Client: The target is the toxin CcdB from Sphingomonadaceae: MARFGVYRARGSSVLLLDCQSDVVDLGRRLMVPLLPEAGAEIPARMPGLHPVFTIRSERLVMATHLMASVPDREIGAKLLSLSQEADQIMRAIDYLLSGY

The starting antibody Fv is: VH: QVQLVESGGGVVRPGRSLRLSCAASGFTLNGFHLNWVRQAPGKGLEWVAYIFILFGITYYRDSVKGRFTISRDDSKNTLYLQMNSLRTEDTAVYYCARYPEFVGLDESDEDDKDVWGLGTTVTVSS VL: DIVMTQSPLSLSVTPGEPASISCRSSQSLQEGDEDSYLDWYLQKPGHSPQLLIYLASNRYSGVPDRFSGSGSGTEYTLKISRVEAEDVGVYYCMQSYGFILTFGQGTKLEIK

Backbone model:
Amino acid sequence: MARFGVYRARGSSVLLLDCQSDVVDLGRRLMVPLLPEAGAEIPARMPGLHPVFTIRSERLVMATHLMASVPDREIGAKLLSLSQEADQIMRAIDYLLSGY
Amino acid sequence: QVQLVESGGGVVRPGRSLRLSCAASGFTLNGFHLNWVRQAPGKGLEWVAYIFILFGITYYRDSVKGRFTISRDDSKNTLYLQMNSLRTEDTAVYYCARYPEFVGLDESDEDDKDVWGLGTTVTVSS
Amino acid sequence: DIVMTQSPLSLSVTPGEPASISCRSSQSLQEGDEDSYLDWYLQKPGHSPQLLIYLASNRYSGVPDRFSGSGSGTEYTLKISRVEAEDVGVYYCMQSYGFILTFGQGTKLEIK
Repeated sequence: MARFGVYRARGSSVLLLDCQSDVVDLGRRLMVPLLPEAGAEIPARMPGLHPVFTIRSERLVMATHLMASVPDREIGAKLLSLSQEADQIMRAIDYLLSGY
Repeated sequence: QVQLVESGGGVVRPGRSLRLSCAASGFTLNGFHLNWVRQAPGKGLEWVAYIFILFGITYYRDSVKGRFTISRDDSKNTLYLQMNSLRTEDTAVYYCARYPEFVGLDESDEDDKDVWGLGTTVTVSS
Repeated sequence: DIVMTQSPLSLSVTPGEPASISCRSSQSLQEGDEDSYLDWYLQKPGHSPQLLIYLASNRYSGVPDRFSGSGSGTEYTLKISRVEAEDVGVYYCMQSYGFILTFGQGTKLEIK
């Protein structure tokens, strides 16, 4: 597992964004689901909290408010990394936790 | 050992409602993904709805959106499909299914088994 | 949604002869050189679907070696080297690459 990696959830096509530090290993990782922009019940009016990324030609919303601790066994295959989007991801997390 | 059992099918008139059940045994639904898949008489398989239980995320095919709703009862290890405003084109055998994680599949792990129920029949007719 | 198209939709095969089923997707089912998220199922008469081939080419446990899968990108093939009577049923390709799972139309295999 690597921070800002995008993984398939076990037995699913749902994508999970790994938001946990690479130096912390607890058998679980803090993950955020990436959901299709059209089908998500996420406020489109909060772009700093819910950034949109293009993954495999699909626009996916980072559902930051659905962040959860996911056991390692529930994390499936790695598809790609969003490490180049680290600033946007960290800003969304900071906004959720602190309001900044 | 790992099993899914559907129930709640029946014969109803158009516009009525039914609630299907999908009871899991041999594993806990918590954290797993389940799909409802249907098959009209003499037709192919058609995906209906999906739930990622850990996050409470649900998705529905367009033709059932707003009419069908997934819910769950964790104390009974059971998933439900509430089907409202039923139409004749909803006539089908309804399966619930759990797909394994195919990448790195470990067939000795009961949580990596492909699991389908036997189906429950819904008939919507005048 | 990713559209899956199977061909042919029906086969009638003499026992012992080969069969081939193709499946085409409306977009690639793989990311780069990674695995293809294309699976093959058999639904025998009166039964639920059962997994045959996963990730395009891997046989599921208990599946006879006369079944083989191949393909990449948008084009996939299931082959049966010598059809037996127990192979009767409807074959489906399914993709799990996209957010929503979709199936091909099915290919009915019958014995002559």

How does it sit?

Consultant: All structures and outcomes here are computed, with no experimental confirmation. Numbering runs sequentially along each chain. In CDR-H2, VH F52, F55 and I57 cover a hydrophobic target patch including V14, L16, P33, L35 and L66. Aspartates in CDR-H3 pair with target R10 and R73, while the CDR-L3 backbone hydrogen-bonds to target R8, S13 and R56.

Client: Does the mutant with S to L at VH position 108 and F to M at VL position 99 retain, exceed or fall short of this template's predicted binding?

Consultant: It retains it, so the template stays. Neither residue at VH 108 steadily touches the target. VL M99 loses contact with target V14 but keeps P36 and the backbone hydrogen bond to S13.

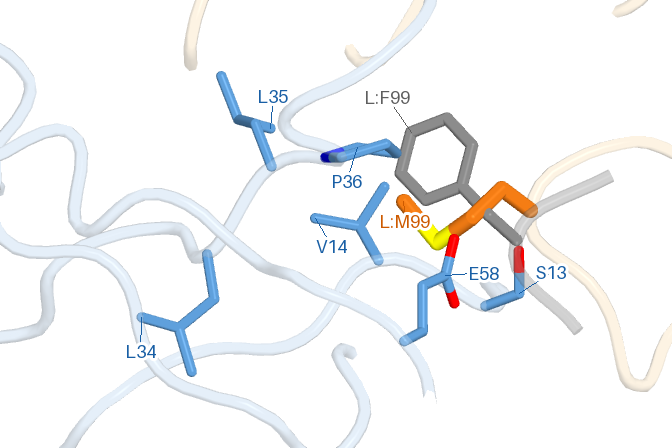
F to M at VL position 99, with the old side chain gray, the new one orange, and target residues including S13, V14 and P36 blue. Each close-up shows one of several predicted models, with close polar atoms joined by dashes; a bond that most other predictions lack is treated as absent in the text.

Client: Is predicted binding worse or better with V to N at VH position 103?

Consultant: Neither; it is about unchanged, and the mutation is not kept. Both side chains rest against target A77, suggesting that this contact need not be hydrophobic.

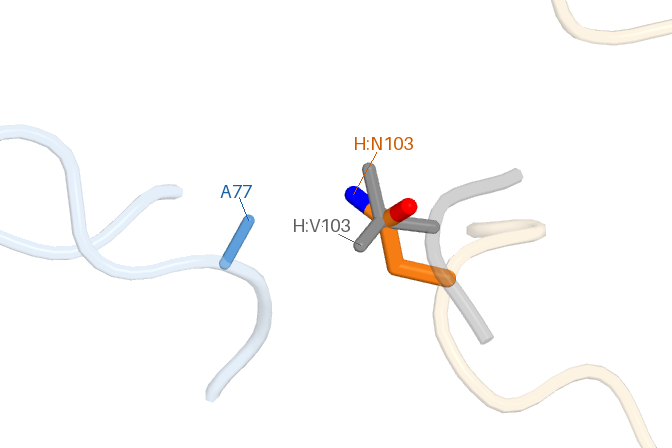
V to N at VH position 103, beside target A77.

Client: Where does the mutant with S to H at VL position 96 and Y to I at VL position 97 stand?

Consultant: Behind the template in predicted binding. Both positions keep their backbone bonds to target R8, but isoleucine loses tyrosine's packing and backbone bond with target R56. That may be the cost, though the histidine could contribute.

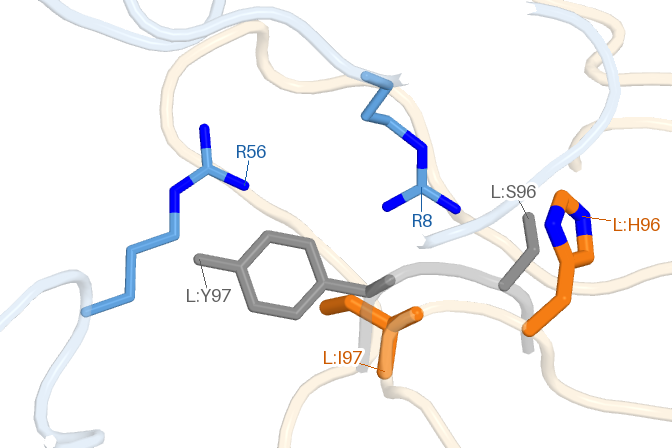
S to H at VL position 96 and Y to I at VL position 97, with target R8 and R56.

Client: What do Y to L at VL position 37 and S to T at VL position 96 do to the strength of the complex?

Consultant: They are predicted to weaken it. VL Y37 lies against target R8 in the template, but the mutant cannot be placed reliably, so contacts offer no explanation.

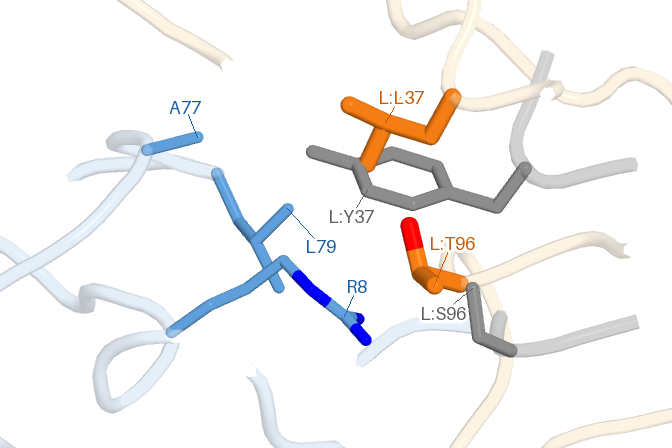
Y to L at VL position 37 and S to T at VL position 96, with target R8, A77 and L79.

Client: Does E to G at VH position 101 retain, exceed or fall short of the template's modelled binding?

Consultant: It exceeds it, and this mutant becomes the template. The glutamate touches target R10 and hydrogen-bonds to the G11 backbone, whereas glycine only grazes them. However, VH G104 gains a backbone bond to target R10, and VH D112 replaces D111 as a salt-bridge partner of target R73. Glycine's flexibility may let CDR-H3 settle better.

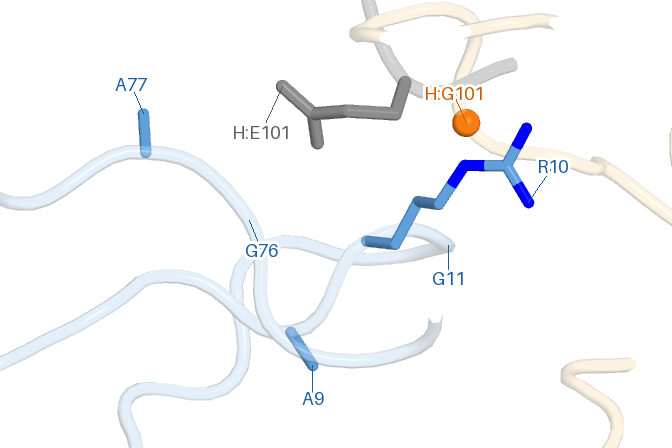
E to G at VH position 101, near target R10 and G11.

Client: Is computed binding worse or better with F to L at VH position 52?

Consultant: Worse. The ring spans target A9, V14 and E74, while leucine reaches only V14, and VH F55 loses target L66. The smaller side chain probably underfills this patch.

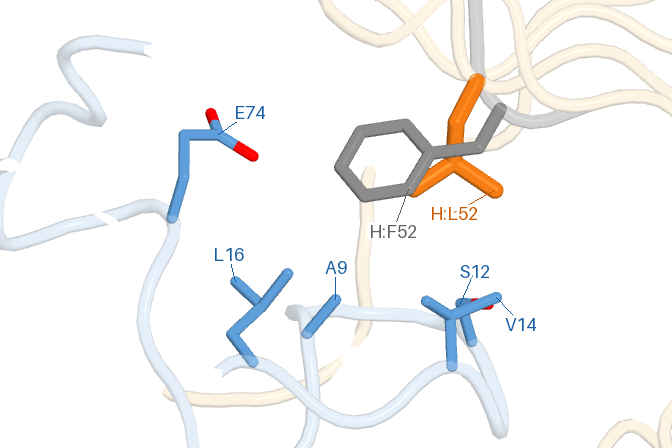
F to L at VH position 52, with target A9, V14 and E74.

Client: Where do Y to N at VH position 59 and Y to W at VL position 37 leave predicted binding?

Consultant: Far behind the template. Asparagine gives up tyrosine's contact with target P36. Tryptophan keeps target R8 and adds A77, but VH Y50 loses its hydrogen bond to target S12, and VL E31 its salt bridge to target R56. Either lost packing or added bulk could be responsible.

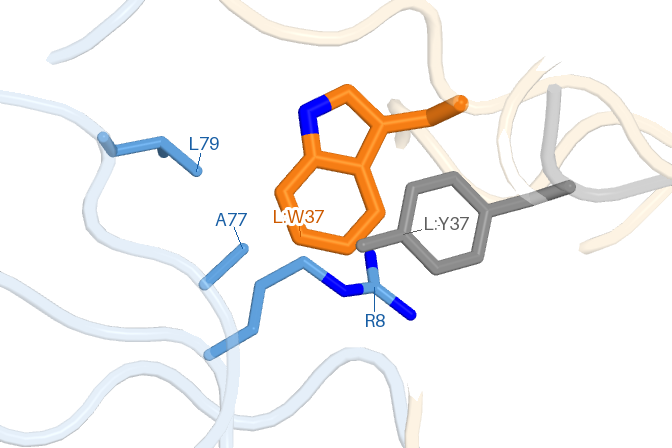
Y to W at VL position 37, with target R8, A77 and L79.

Client: What do I to M at VH position 57 and Y to F at VH position 59 do to the complex?

Consultant: They weaken it, in the prediction. Methionine keeps target P33 and L35 and adds L66, while the ring at VH 59 shifts from target P36 to V14 and L35. VH G104 loses its bond to target R10. Extra hydrophobic contact apparently does not ensure a better fit.

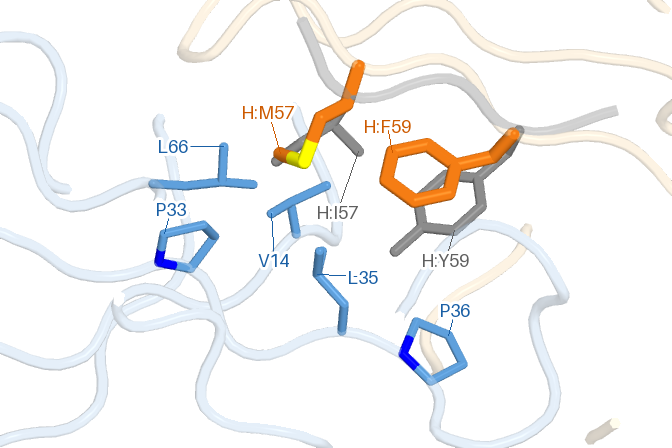
I to M at VH position 57 and Y to F at VH position 59, with target V14, P33, L35, P36 and L66.

Client: Does F to G at VL position 99 retain, exceed or fall short of the template's expected binding?

Consultant: It retains it, and the template stays. The ring's contacts with target S13, P36, E58 and L60 vanish, but the backbone bond to S13 survives, as it does with methionine. The side chain seems dispensable.

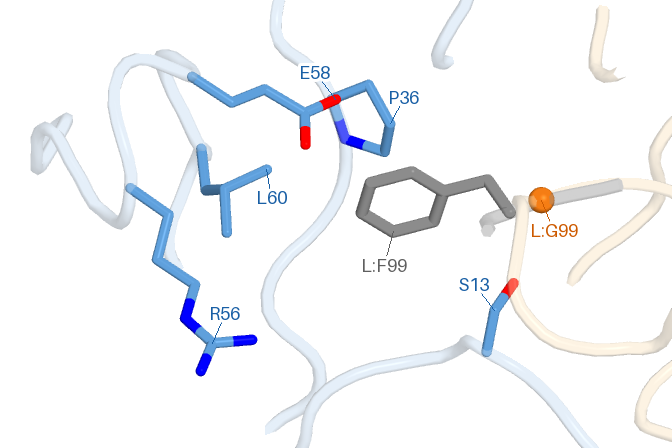
F to G at VL position 99, with target S13, P36, E58 and L60.

Client: Is predicted binding worse or better with L to F at VH position 54 and I to D at VH position 57?

Consultant: Far worse. In the template, the leucine meets target V70, and the isoleucine P33 and L35. The mutant has no dependable placement. Burying a charge on that hydrophobic surface would plausibly be costly, but the larger ring may also interfere.

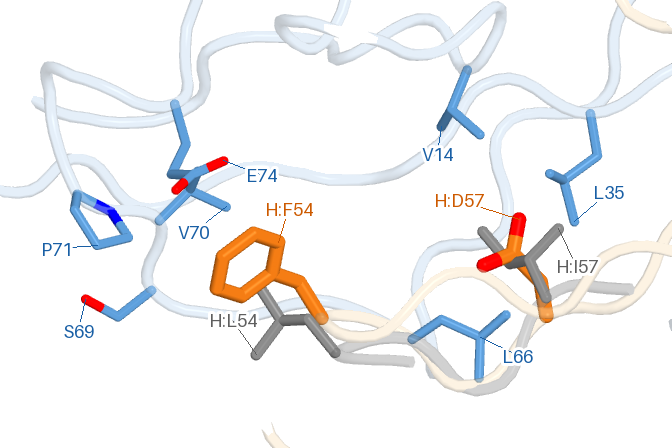
L to F at VH position 54 and I to D at VH position 57, with target L35, L66 and V70.

Client: Where does the mutant with Y to N at VH position 50 stand?

Consultant: Behind the template in modelled binding. Tyrosine hydrogen-bonds to target S12 and leans on S12 and V14. Asparagine makes no lasting contact, probably because it is too short.

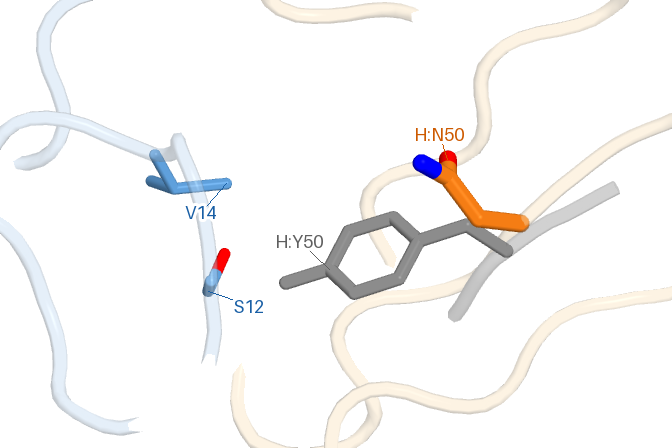
Y to N at VH position 50, with target S12 and V14.

Client: What do S to W at VL position 96 and G to R at VL position 98 do to the complex?

Consultant: They are predicted to strengthen it, and both enter the template. Tryptophan keeps the backbone bond to target R8, adds one to S13 and covers G11 and S12. Arginine trades glycine's backbone bond to target S13 for a salt bridge with E58, despite the nearby positive R56. Either the packing or the charge pairing could drive the gain.

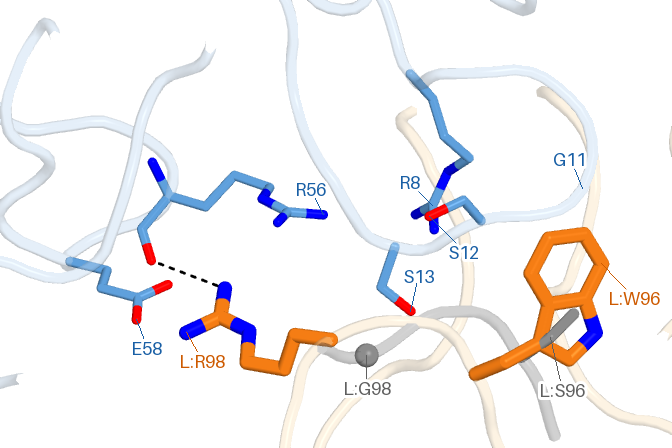
S to W at VL position 96 and G to R at VL position 98, with target R8, G11, S12, S13, R56 and E58.

Client: Does the mutant with F to I at VH position 102 and L to Y at VL position 101 retain, exceed or fall short of the template's predicted binding?

Consultant: It exceeds it and becomes the template. VH 102 loses contact with target R10. At VL 101, where leucine hardly reaches target S13, tyrosine presses against it and hydrogen-bonds to its backbone, although VL W96 loses its own bond there. The tyrosine's reach may explain the gain, but neither mutation is tested alone.

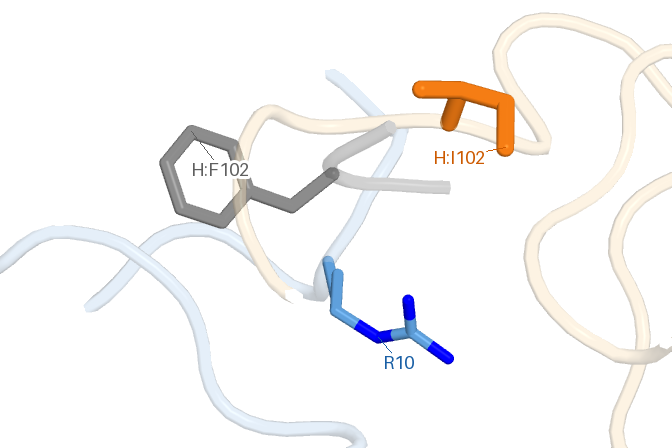
F to I at VH position 102, near target R10.

Client: Is computed binding worse or better with G to S at VL position 32 and Y to I at VL position 37?

Consultant: Far worse. Serine loses glycine's faint touch on target R56, and isoleucine only brushes target R8, where tyrosine lies snugly. VL Y101 also loses its bond to target S13. Removing an aromatic ring from beside the arginine is a plausible cause, though not an isolated one.

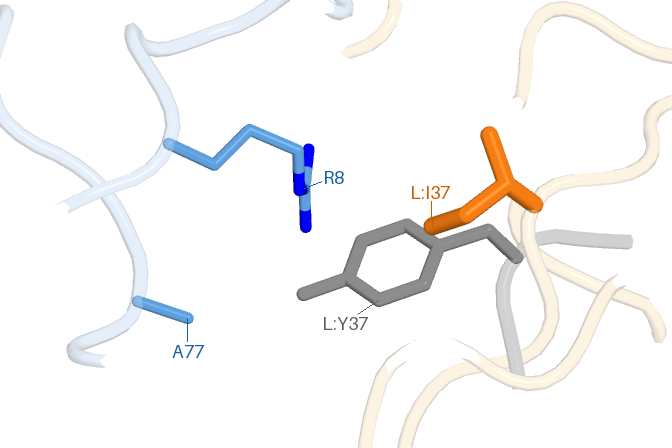
Y to I at VL position 37, with target R8 and A77.

Client: Where do V to N at VH position 103 and W to D at VL position 96 leave predicted binding?

Consultant: Behind the template. VH 103 makes only glancing contact either way. Aspartate loses tryptophan's cover of target G11 and S12 and the backbone bond to R8. Since the VH mutation alone is neutral in the starting design, the aspartate is the likelier cause.

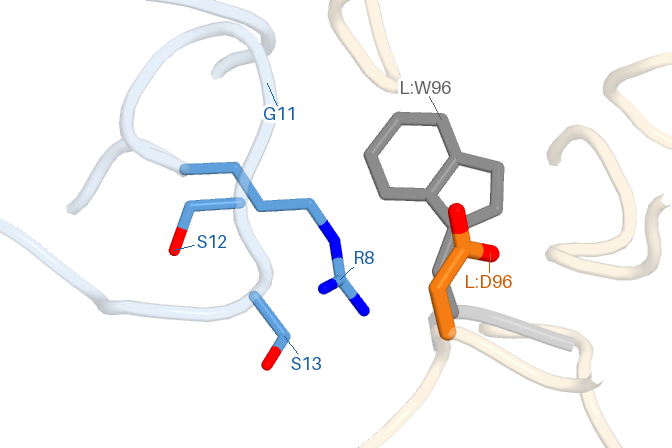
W to D at VL position 96, with target R8, G11, S12 and S13.

Client: Which design is best overall?

Consultant: The one carrying VH G101 and I102 with VL W96, R98 and Y101. Its predicted binding is far better than the start's, and its interface is confidently modelled: VH: QVQLVESGGGVVRPGRSLRLSCAASGFTLNGFHLNWVRQAPGKGLEWVAYIFILFGITYYRDSVKGRFTISRDDSKNTLYLQMNSLRTEDTAVYYCARYPGIVGLDESDEDDKDVWGLGTTVTVSS VL: DIVMTQSPLSLSVTPGEPASISCRSSQSLQEGDEDSYLDWYLQKPGHSPQLLIYLASNRYSGVPDRFSGSGSGTEYTLKISRVEAEDVGVYYCMQWYRFIYTFGQGTKLEIK

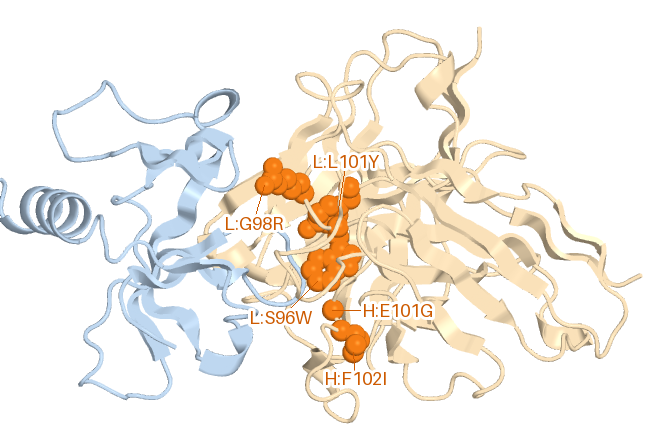
The final complex, with the target pale blue, the binder pale orange and side chains that differ from the start as orange spheres.

Client: What does this target want from a binder?

Consultant: The predictions favor a hydrophobic CDR-H2 over target V14, P33 and L35, with an aromatic ring at VH 52 and a tyrosine at VH 50 reaching target S12. VH F55, I57 and Y59 complete that surface. They also favor glycine at VH 101, with the acidic VH D112 pairing with target R10 and R73. On evidence from paired mutations, they favor large aromatics at VL 96 and 101 along target G11 to S13, arginine at VL 98 facing target E58, and tyrosine at VL 37 against target R8.

VH 103, VH 108 and VL 99 appear tolerant. The predictions argue against shrinking VH Y50 or F52 and, less directly, against replacing VL Y37, VL Y97 or VH Y59, or placing aspartate at VH 57 or VL 96.